Designing a minibinder for a Cyanovirin-N domain-containing protein

The target is a Cyanovirin-N domain-containing protein from leotiomyceta: MHFSTPISLSILLPLLATTASAASCTIDGSAAAYHWEVRASGVYGISGWCGGLWDNLNRWGGLCNPSYPYCNGQDGEMVWRFTTSVGCMRGHVESVWWEATKNEFGAITCVDAPEKKNKREEFKA

The starting binder is: QPEPKHPALRVLYDAEEDAAKMSSSDARQFLGMVKKEMKNMTPEEREEAKRLAKKYFPKEADILD

Modelled complex:
């Protein structure tokens, strides 16, 4: 018997299935410093991933010197958190993530932390 | 979709929102690091790095010349 199944239909479907990201990145910052928080789900062997993240971030030493470093997690939930000067750009952190994770958890796009629901919005006239 | 690129090019592609906030000193330091990495870039990547540096760091971009 011959296999004449249409392959083109199968090719179209994978393009739709690969857009999901298991990771996120937020920046909470001031004029002097950026506070970075990256979260990822389904991460096992977190200490190894953390080591790679710090090693890759250190390649941008002088611009992306982390203070208050944190990288840990449990139950497959990893949190990577640190503070830098404003010389560390979103592209640095996004590139570090890409290099260190080899796309295992998707790319990140770092965005400003969600505006906290706060009393300033309540005080609008 | 961007292809895998030299890490310095990835930073340059996403510099629009952050570049204006950098001091000239930090921008010079960043472009100095890019310059050192240019030996590890293809000719096409080097030209793209120069183009992006002129776009986002116009005062400092001649560092890559």
């Amino acid at each position: 018997m011959h296999f004449s199944t249409p392959i083109s239909l199968s090719i179209l479907l994978p393009l739709l299935a690969t857009t999901a990201s298991a990771a996120s990145c937020t920046i909470d910052g001031s004029a002097a410093a950026y506070h970075w928080e990256v979260r990822a789900s389904g991460v096992y062997g977190i200490s190894g991933w953390c080591g790679g993240l710090w090693d890759n971030l250190n390649r941008w030493g002088g611009l992306c010197n982390p203070s208050y470093p944190y990288c840990n997690g449990q139950d497959g939930e990893m949190v990577w958190r640190f503070t830098t000067s404003v010389g560390c750009m979103r592209g640095h952190v996004e590139s570090v993530w890409w290099e260190a994770t080899k796309n295992e958890f998707g790319a990140i796009t770092c965005v400003d932390a969600p505006e906290k629901k706060n009393k300033r919005e309540e005080f609008k006239a | 979709q961007p292809e895998p690129k030299h890490p310095a090019l990835r930073v340059l592609y996403d510099a629009e929102e952050d570049a204006a906030k950098m001091s000239s000193s930090d921008a010079r330091q960043f472009l100095g690091m890019v310059k050192k990495e240019m030996k590890n870039m293809t000719p096409e990547e080097r030209e793209e790095a120069k183009r992006l540096a002129k776009k986002y760091f116009p005062k400092e971009a001649d560092i890559l010349d």

Every structure and every shift in binding described here comes from prediction, not from measurement.

Can you tell what the binder changes R10K+D18H+A19E do to affinity for the target?

Prediction: They lower it sharply, leaving no reliable bound arrangement. In the starting binder, R10 lies against target S95, A19 grazes target M89, and D18 holds target R90 through a salt bridge and a hydrogen bond to its backbone. Losing that negative charge is a plausible cause, though the three changes cannot be separated.

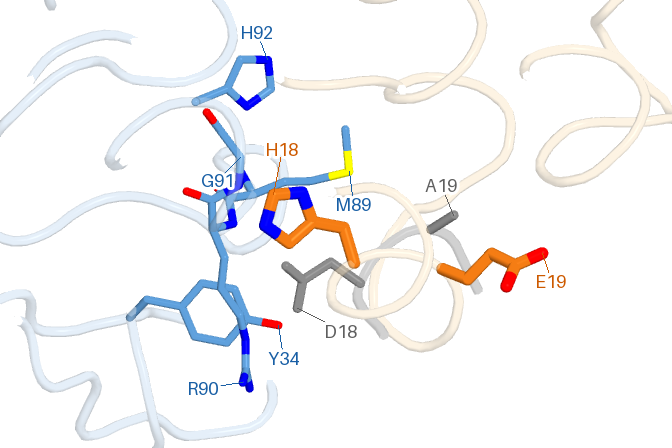
D18H and A19E overlaid on the earlier pose near target Y34, M89, R90, G91 and H92, with old side chains gray, new ones orange and target residues blue. Each close-up shows one of several predicted models, with close polar atoms joined by dashes; some don't hold up in repeat predictions, and the text doesn't count them.

Is A15G bad news for binding?

Prediction: Yes, very bad news. Binder A15 sits in the loop after the first helix and rests on target M89, and with glycine the binder has no clear placement. Removing the methyl group takes away nonpolar surface and frees the backbone, and either effect could unsettle this loop.

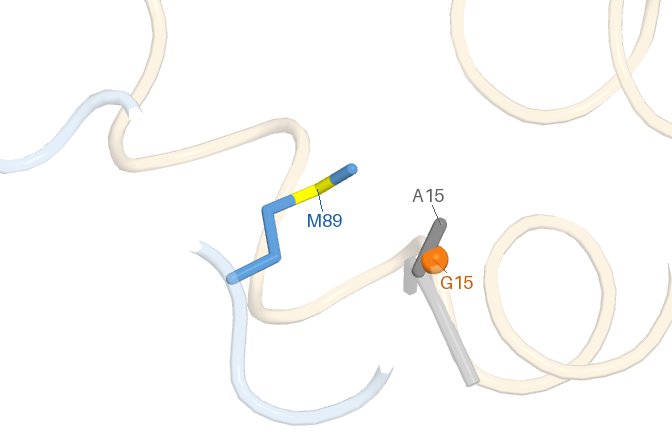
A15G overlaid on the earlier pose beside target M89.

What does D18L+F30Y do to the strength of the complex?

Prediction: It weakens it greatly, and no dependable complex emerges. Leucine cannot reproduce the salt bridge from binder D18 to target R90. In the binder's second helix, F30 nestles among target W60, L63, M89 and H92, a largely nonpolar patch where tyrosine's hydroxyl may lack room or a partner.

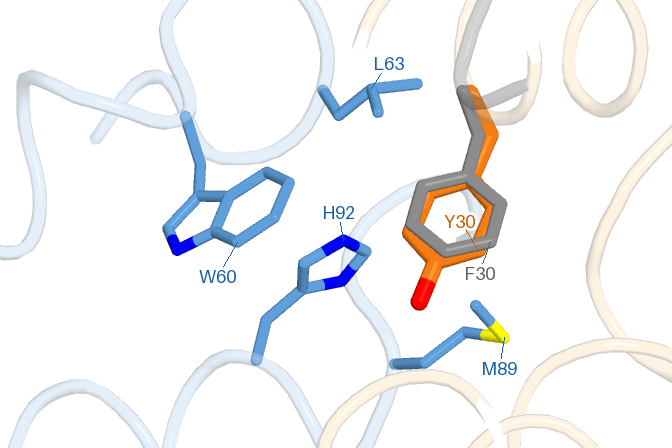
F30Y overlaid on the earlier pose among target W60, L63, M89 and H92.

How does D14H+F30I affect affinity?

Prediction: It lowers it steeply, and the binder's position becomes uncertain. Histidine removes the negative charge that binder D14 holds near target E94, which ought to ease repulsion. Any such benefit may be outweighed because isoleucine, shorter and branched, cannot cover the patch as the F30 ring does.

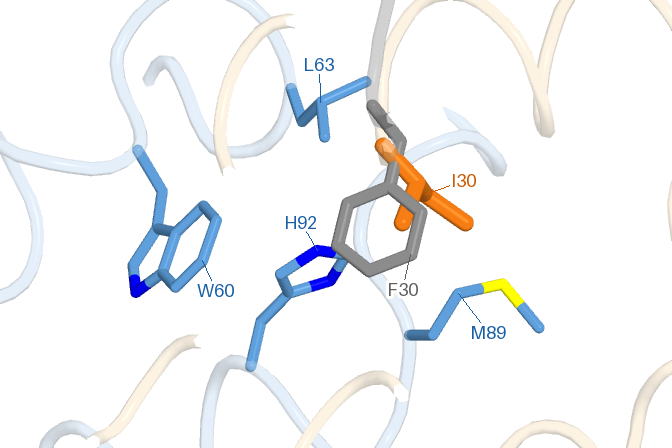
F30I with target W60, L63, M89 and H92.

Would A8R+E17K+F30H be bad news for binding?

Prediction: Yes, the loss is large, with no convincing fit. Binder A8 only brushes target W60, and arginine needs much more space. Lysine turns binder E17's salt bridge with target R90 into a meeting of like charges, while histidine makes the ring at binder position 30 smaller and more polar. Any of these could contribute.

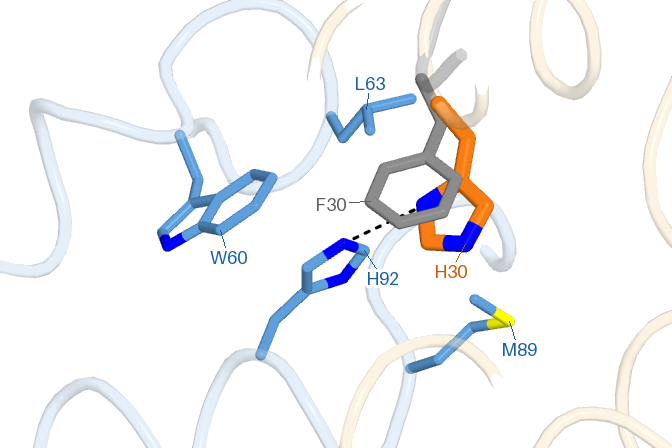
F30H with target W60, L63, M89 and H92.

What happens to the strength of the complex with D18L+D26K?

Prediction: It falls a long way, and the new contacts cannot be trusted. The binder again gives up the aspartate that grips target R90. Its D26, which lies against target L63 and G87, also becomes longer and opposite in charge, so D18L cannot take the blame alone.

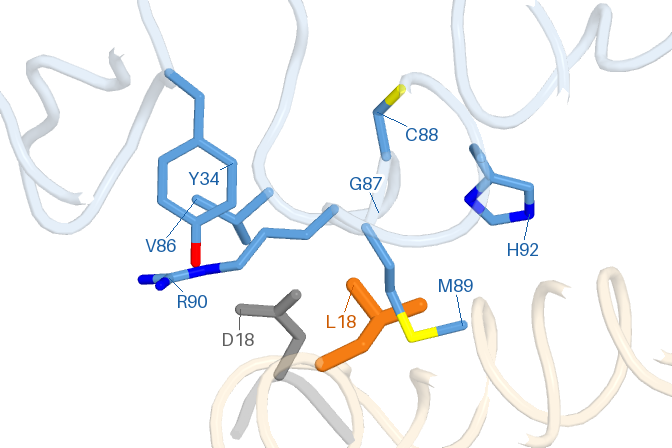
D18L overlaid on the earlier pose near target Y34, M89, R90 and H92.

What does A19M+D26T do to affinity?

Prediction: It lowers it greatly, leaving no settled binding mode. Methionine may crowd the spot where binder A19 skims target M89, and threonine, branched close to the backbone, may suit the helix less well than binder D26 beside target L63 and G87. The starting sequence remains the working design.

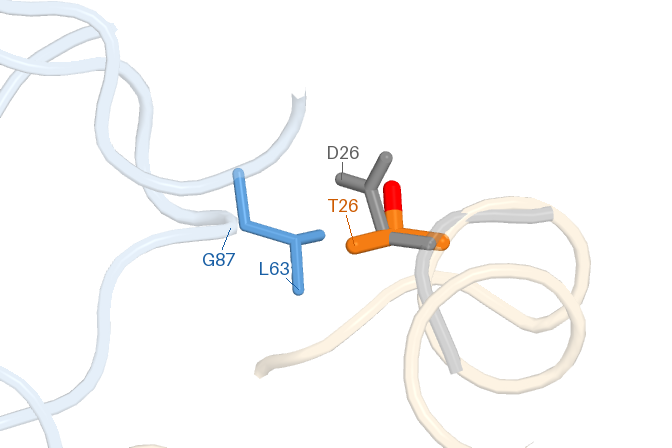
D26T overlaid on the earlier pose beside target L63 and G87.

Is D14A+Q29L+E60H bad news for the binder's hold?

Prediction: No, it is good news, and this variant becomes the working design. Alanine at binder position 14 removes the like charge near target E94 and only lightly meets that residue and G91. Binder L29 covers target G62 and L63 as glutamine did, probably with a better nonpolar match. Binder position 60 makes no lasting contact before or after, while binder E17 now also leans on target R90. The gain belongs to the set as a whole.

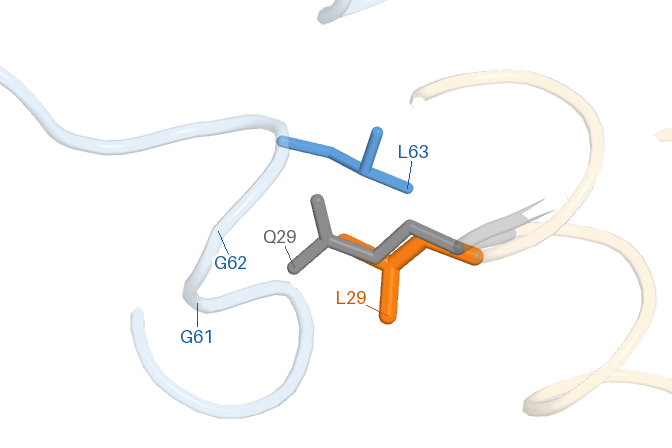
Q29L with target G61, G62 and L63.

What does K5Y+M33G+F57L do to the strength of the complex?

Prediction: It weakens it severely, and no reliable arrangement remains. Binder M33 lies on target W60 and L63, and glycine both removes that side chain and tends to loosen helices. Binder F57 also loses the ring that meets target M89. These seem likelier causes than replacing binder K5, which hardly reaches target E99.

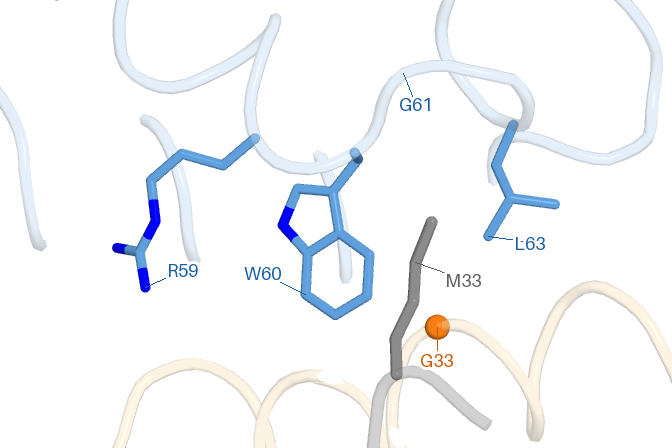
M33G with target R59, W60, G61 and L63.

Can you say how R10F+V11A+D26A affects affinity?

Prediction: It lowers it sharply, with no clear placement on the target. Binder V11 fits against target W60, G91 and H92, where alanine would probably leave a gap. The variant also swaps the binder's flexible R10, lying along target S95 and W98, for a rigid ring, and trims its D26 beside target L63 and G87.

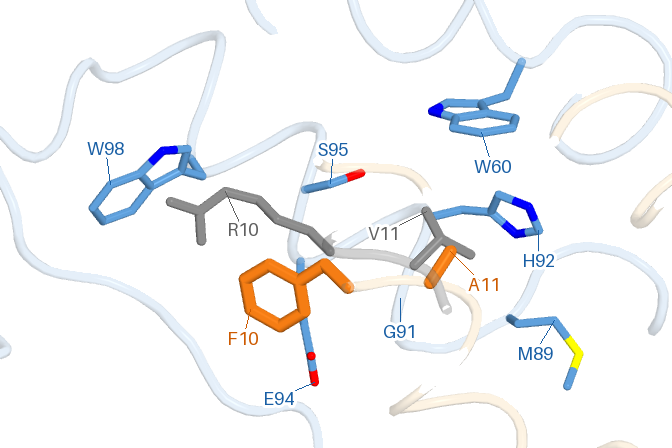
V11A and R10F with target W60, G91, H92, S95 and W98.

Does E17Q+S25A spell bad news for binding?

Prediction: No, binding improves, and both changes join the working design. Binder Q17 still lies against target R90, with a hydrogen bond replacing the salt bridge, so a charge is apparently unnecessary here. Binder position 25 has no stable contact in either form. Alanine may steady the second helix there, but the two effects are not separated.

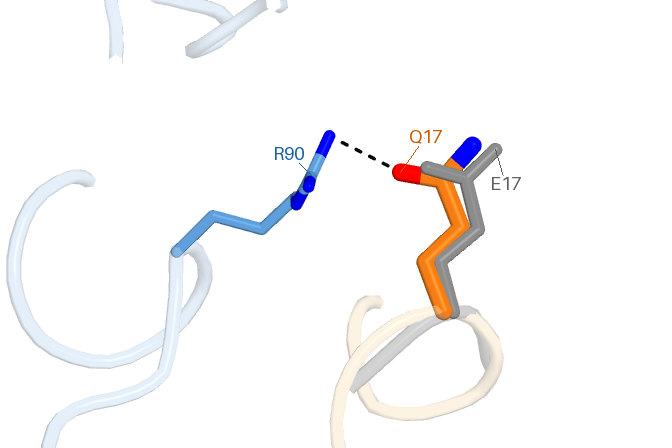
E17Q with target R90.

What does L29I do to the strength of the complex?

Prediction: It weakens it. Binder L29 reaches both G62 and L63 on the target, whereas isoleucine keeps only L63. The two side chains are equal in size and similarly nonpolar, which suggests that shape matters here. The working design keeps leucine.

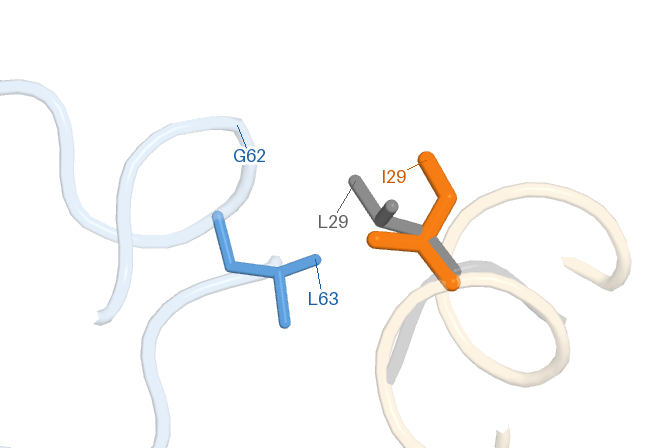
L29I with target G62 and L63.

Which way does A19Y+D26E+F57M move affinity?

Prediction: Far down, with no dependable complex. Tyrosine adds considerable bulk where binder A19 just reaches target M89, and methionine replaces the binder's F57 ring against that same residue. Glutamate keeps the charge of binder D26 but lengthens it beside target L63. Disturbed packing is a reasonable guess, though no single cause stands out.

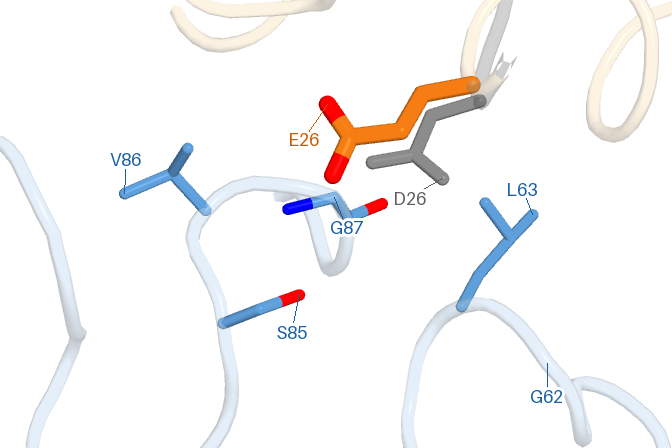
D26E overlaid on the earlier pose near target G62, L63, S85, V86 and G87.

Is K5E+P7Y+Q17R bad news for binding?

Prediction: Yes, very bad news, and the binder finds no convincing fit. Binder K5 has no persistent contact, but P7 rests on target E99 and its backbone hydrogen-bonds to target S95, a geometry that tyrosine could disturb. Arginine at binder position 17 would also put a positive charge next to target R90, where glutamine makes a hydrogen bond.

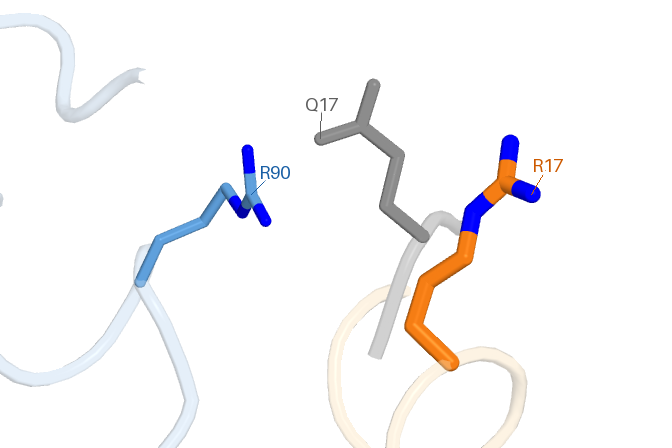
Q17R overlaid on the earlier pose beside target R90.

How does M22V alter the strength of the complex?

Prediction: It strengthens it, and V22 enters the working design. In the binder's loop, M22 touches target G87 and M89, while valine touches only M89, and binder A15 loses its packing against M89 too. The contacts do not explain the gain, although a shorter, less flexible side chain may be easier to accommodate.

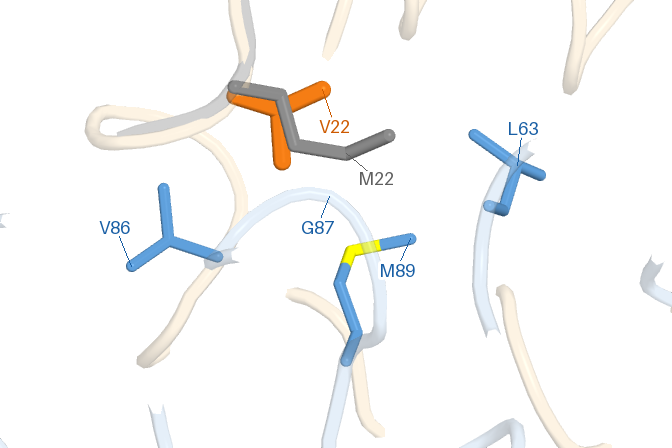
M22V with target L63, V86, G87 and M89.

What does K5E+P7Y+L29K do to affinity?

Prediction: It lowers it greatly, leaving the bound position uncertain. Binder P7 is again replaced beside target S95 and E99, and lysine brings a charge to where binder L29 covers target G62 and L63. Both variants containing K5E+P7Y fare very poorly, which casts suspicion on that pair, but each has a third change that could be responsible.

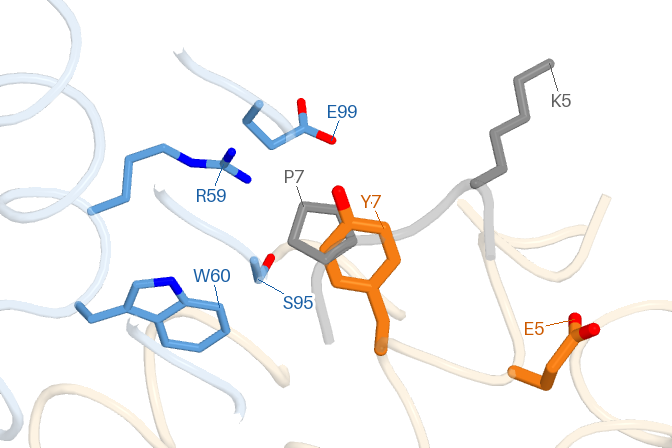
P7Y and K5E overlaid on the earlier pose near target R59, W60, S95 and E99.

Would L29V be bad news for binding?

Prediction: No, neither good nor bad, and the working design keeps L29. Like isoleucine, valine retains target L63 and loses G62, so that lost contact alone cannot explain isoleucine's poorer result. Finer differences in shape may matter, as may binder V22, which the isoleucine variant lacks.

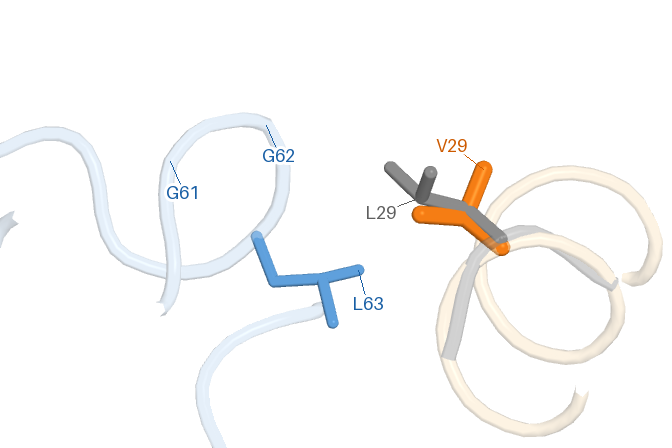
L29V with target G61, G62 and L63.

The best design overall carries D14A+E17Q+M22V+S25A+Q29L+E60H and is predicted to bind far better than the starting one, with a confidently modelled interface.

Its sequence is: QPEPKHPALRVLYAAEQDAAKVSSADARLFLGMVKKEMKNMTPEEREEAKRLAKKYFPKHADILD

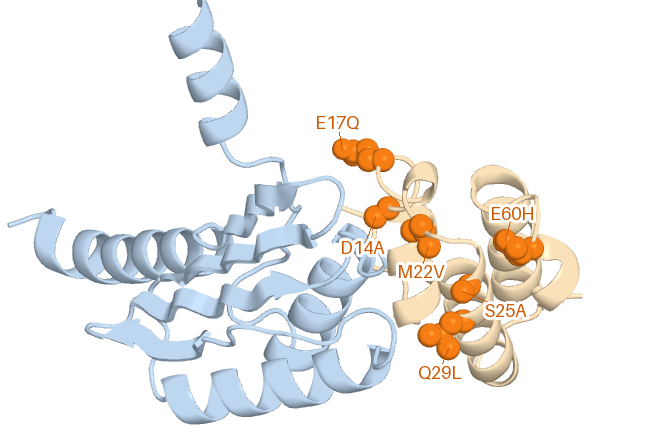
The whole final complex, with the target pale blue, the binder pale orange and side chains that differ from the start as orange spheres.

The predictions favor a binder that covers the target's W60, L63, M89 and H92 with well-fitting nonpolar side chains. Binder F30 is central, supported by V11, M33 and F57, with compact valine preferred to methionine at position 22. Leucine or valine serves at binder position 29, where isoleucine does less well.

Around that patch, they favor polar partners for the target's arginines. Binder D18 and a neutral Q17 engage target R90, and binder E37 forms a salt bridge with target R59 in the final model. In the binder's first helix, P7 and R10 lie along target S95, W98 and E99, and a small, uncharged residue at position 14 avoids placing an acid beside target E94.

The predictions disfavor glycine at binder position 15, the one large loss traced to a single change. It also seems wise to avoid positive charges facing target R90, bulk at binder position 19, smaller side chains in place of binder V11 or M33, and replacements for binder P7, D18, D26, F30 or F57. Those cautions are less certain, because each rests on variants with several changes at once.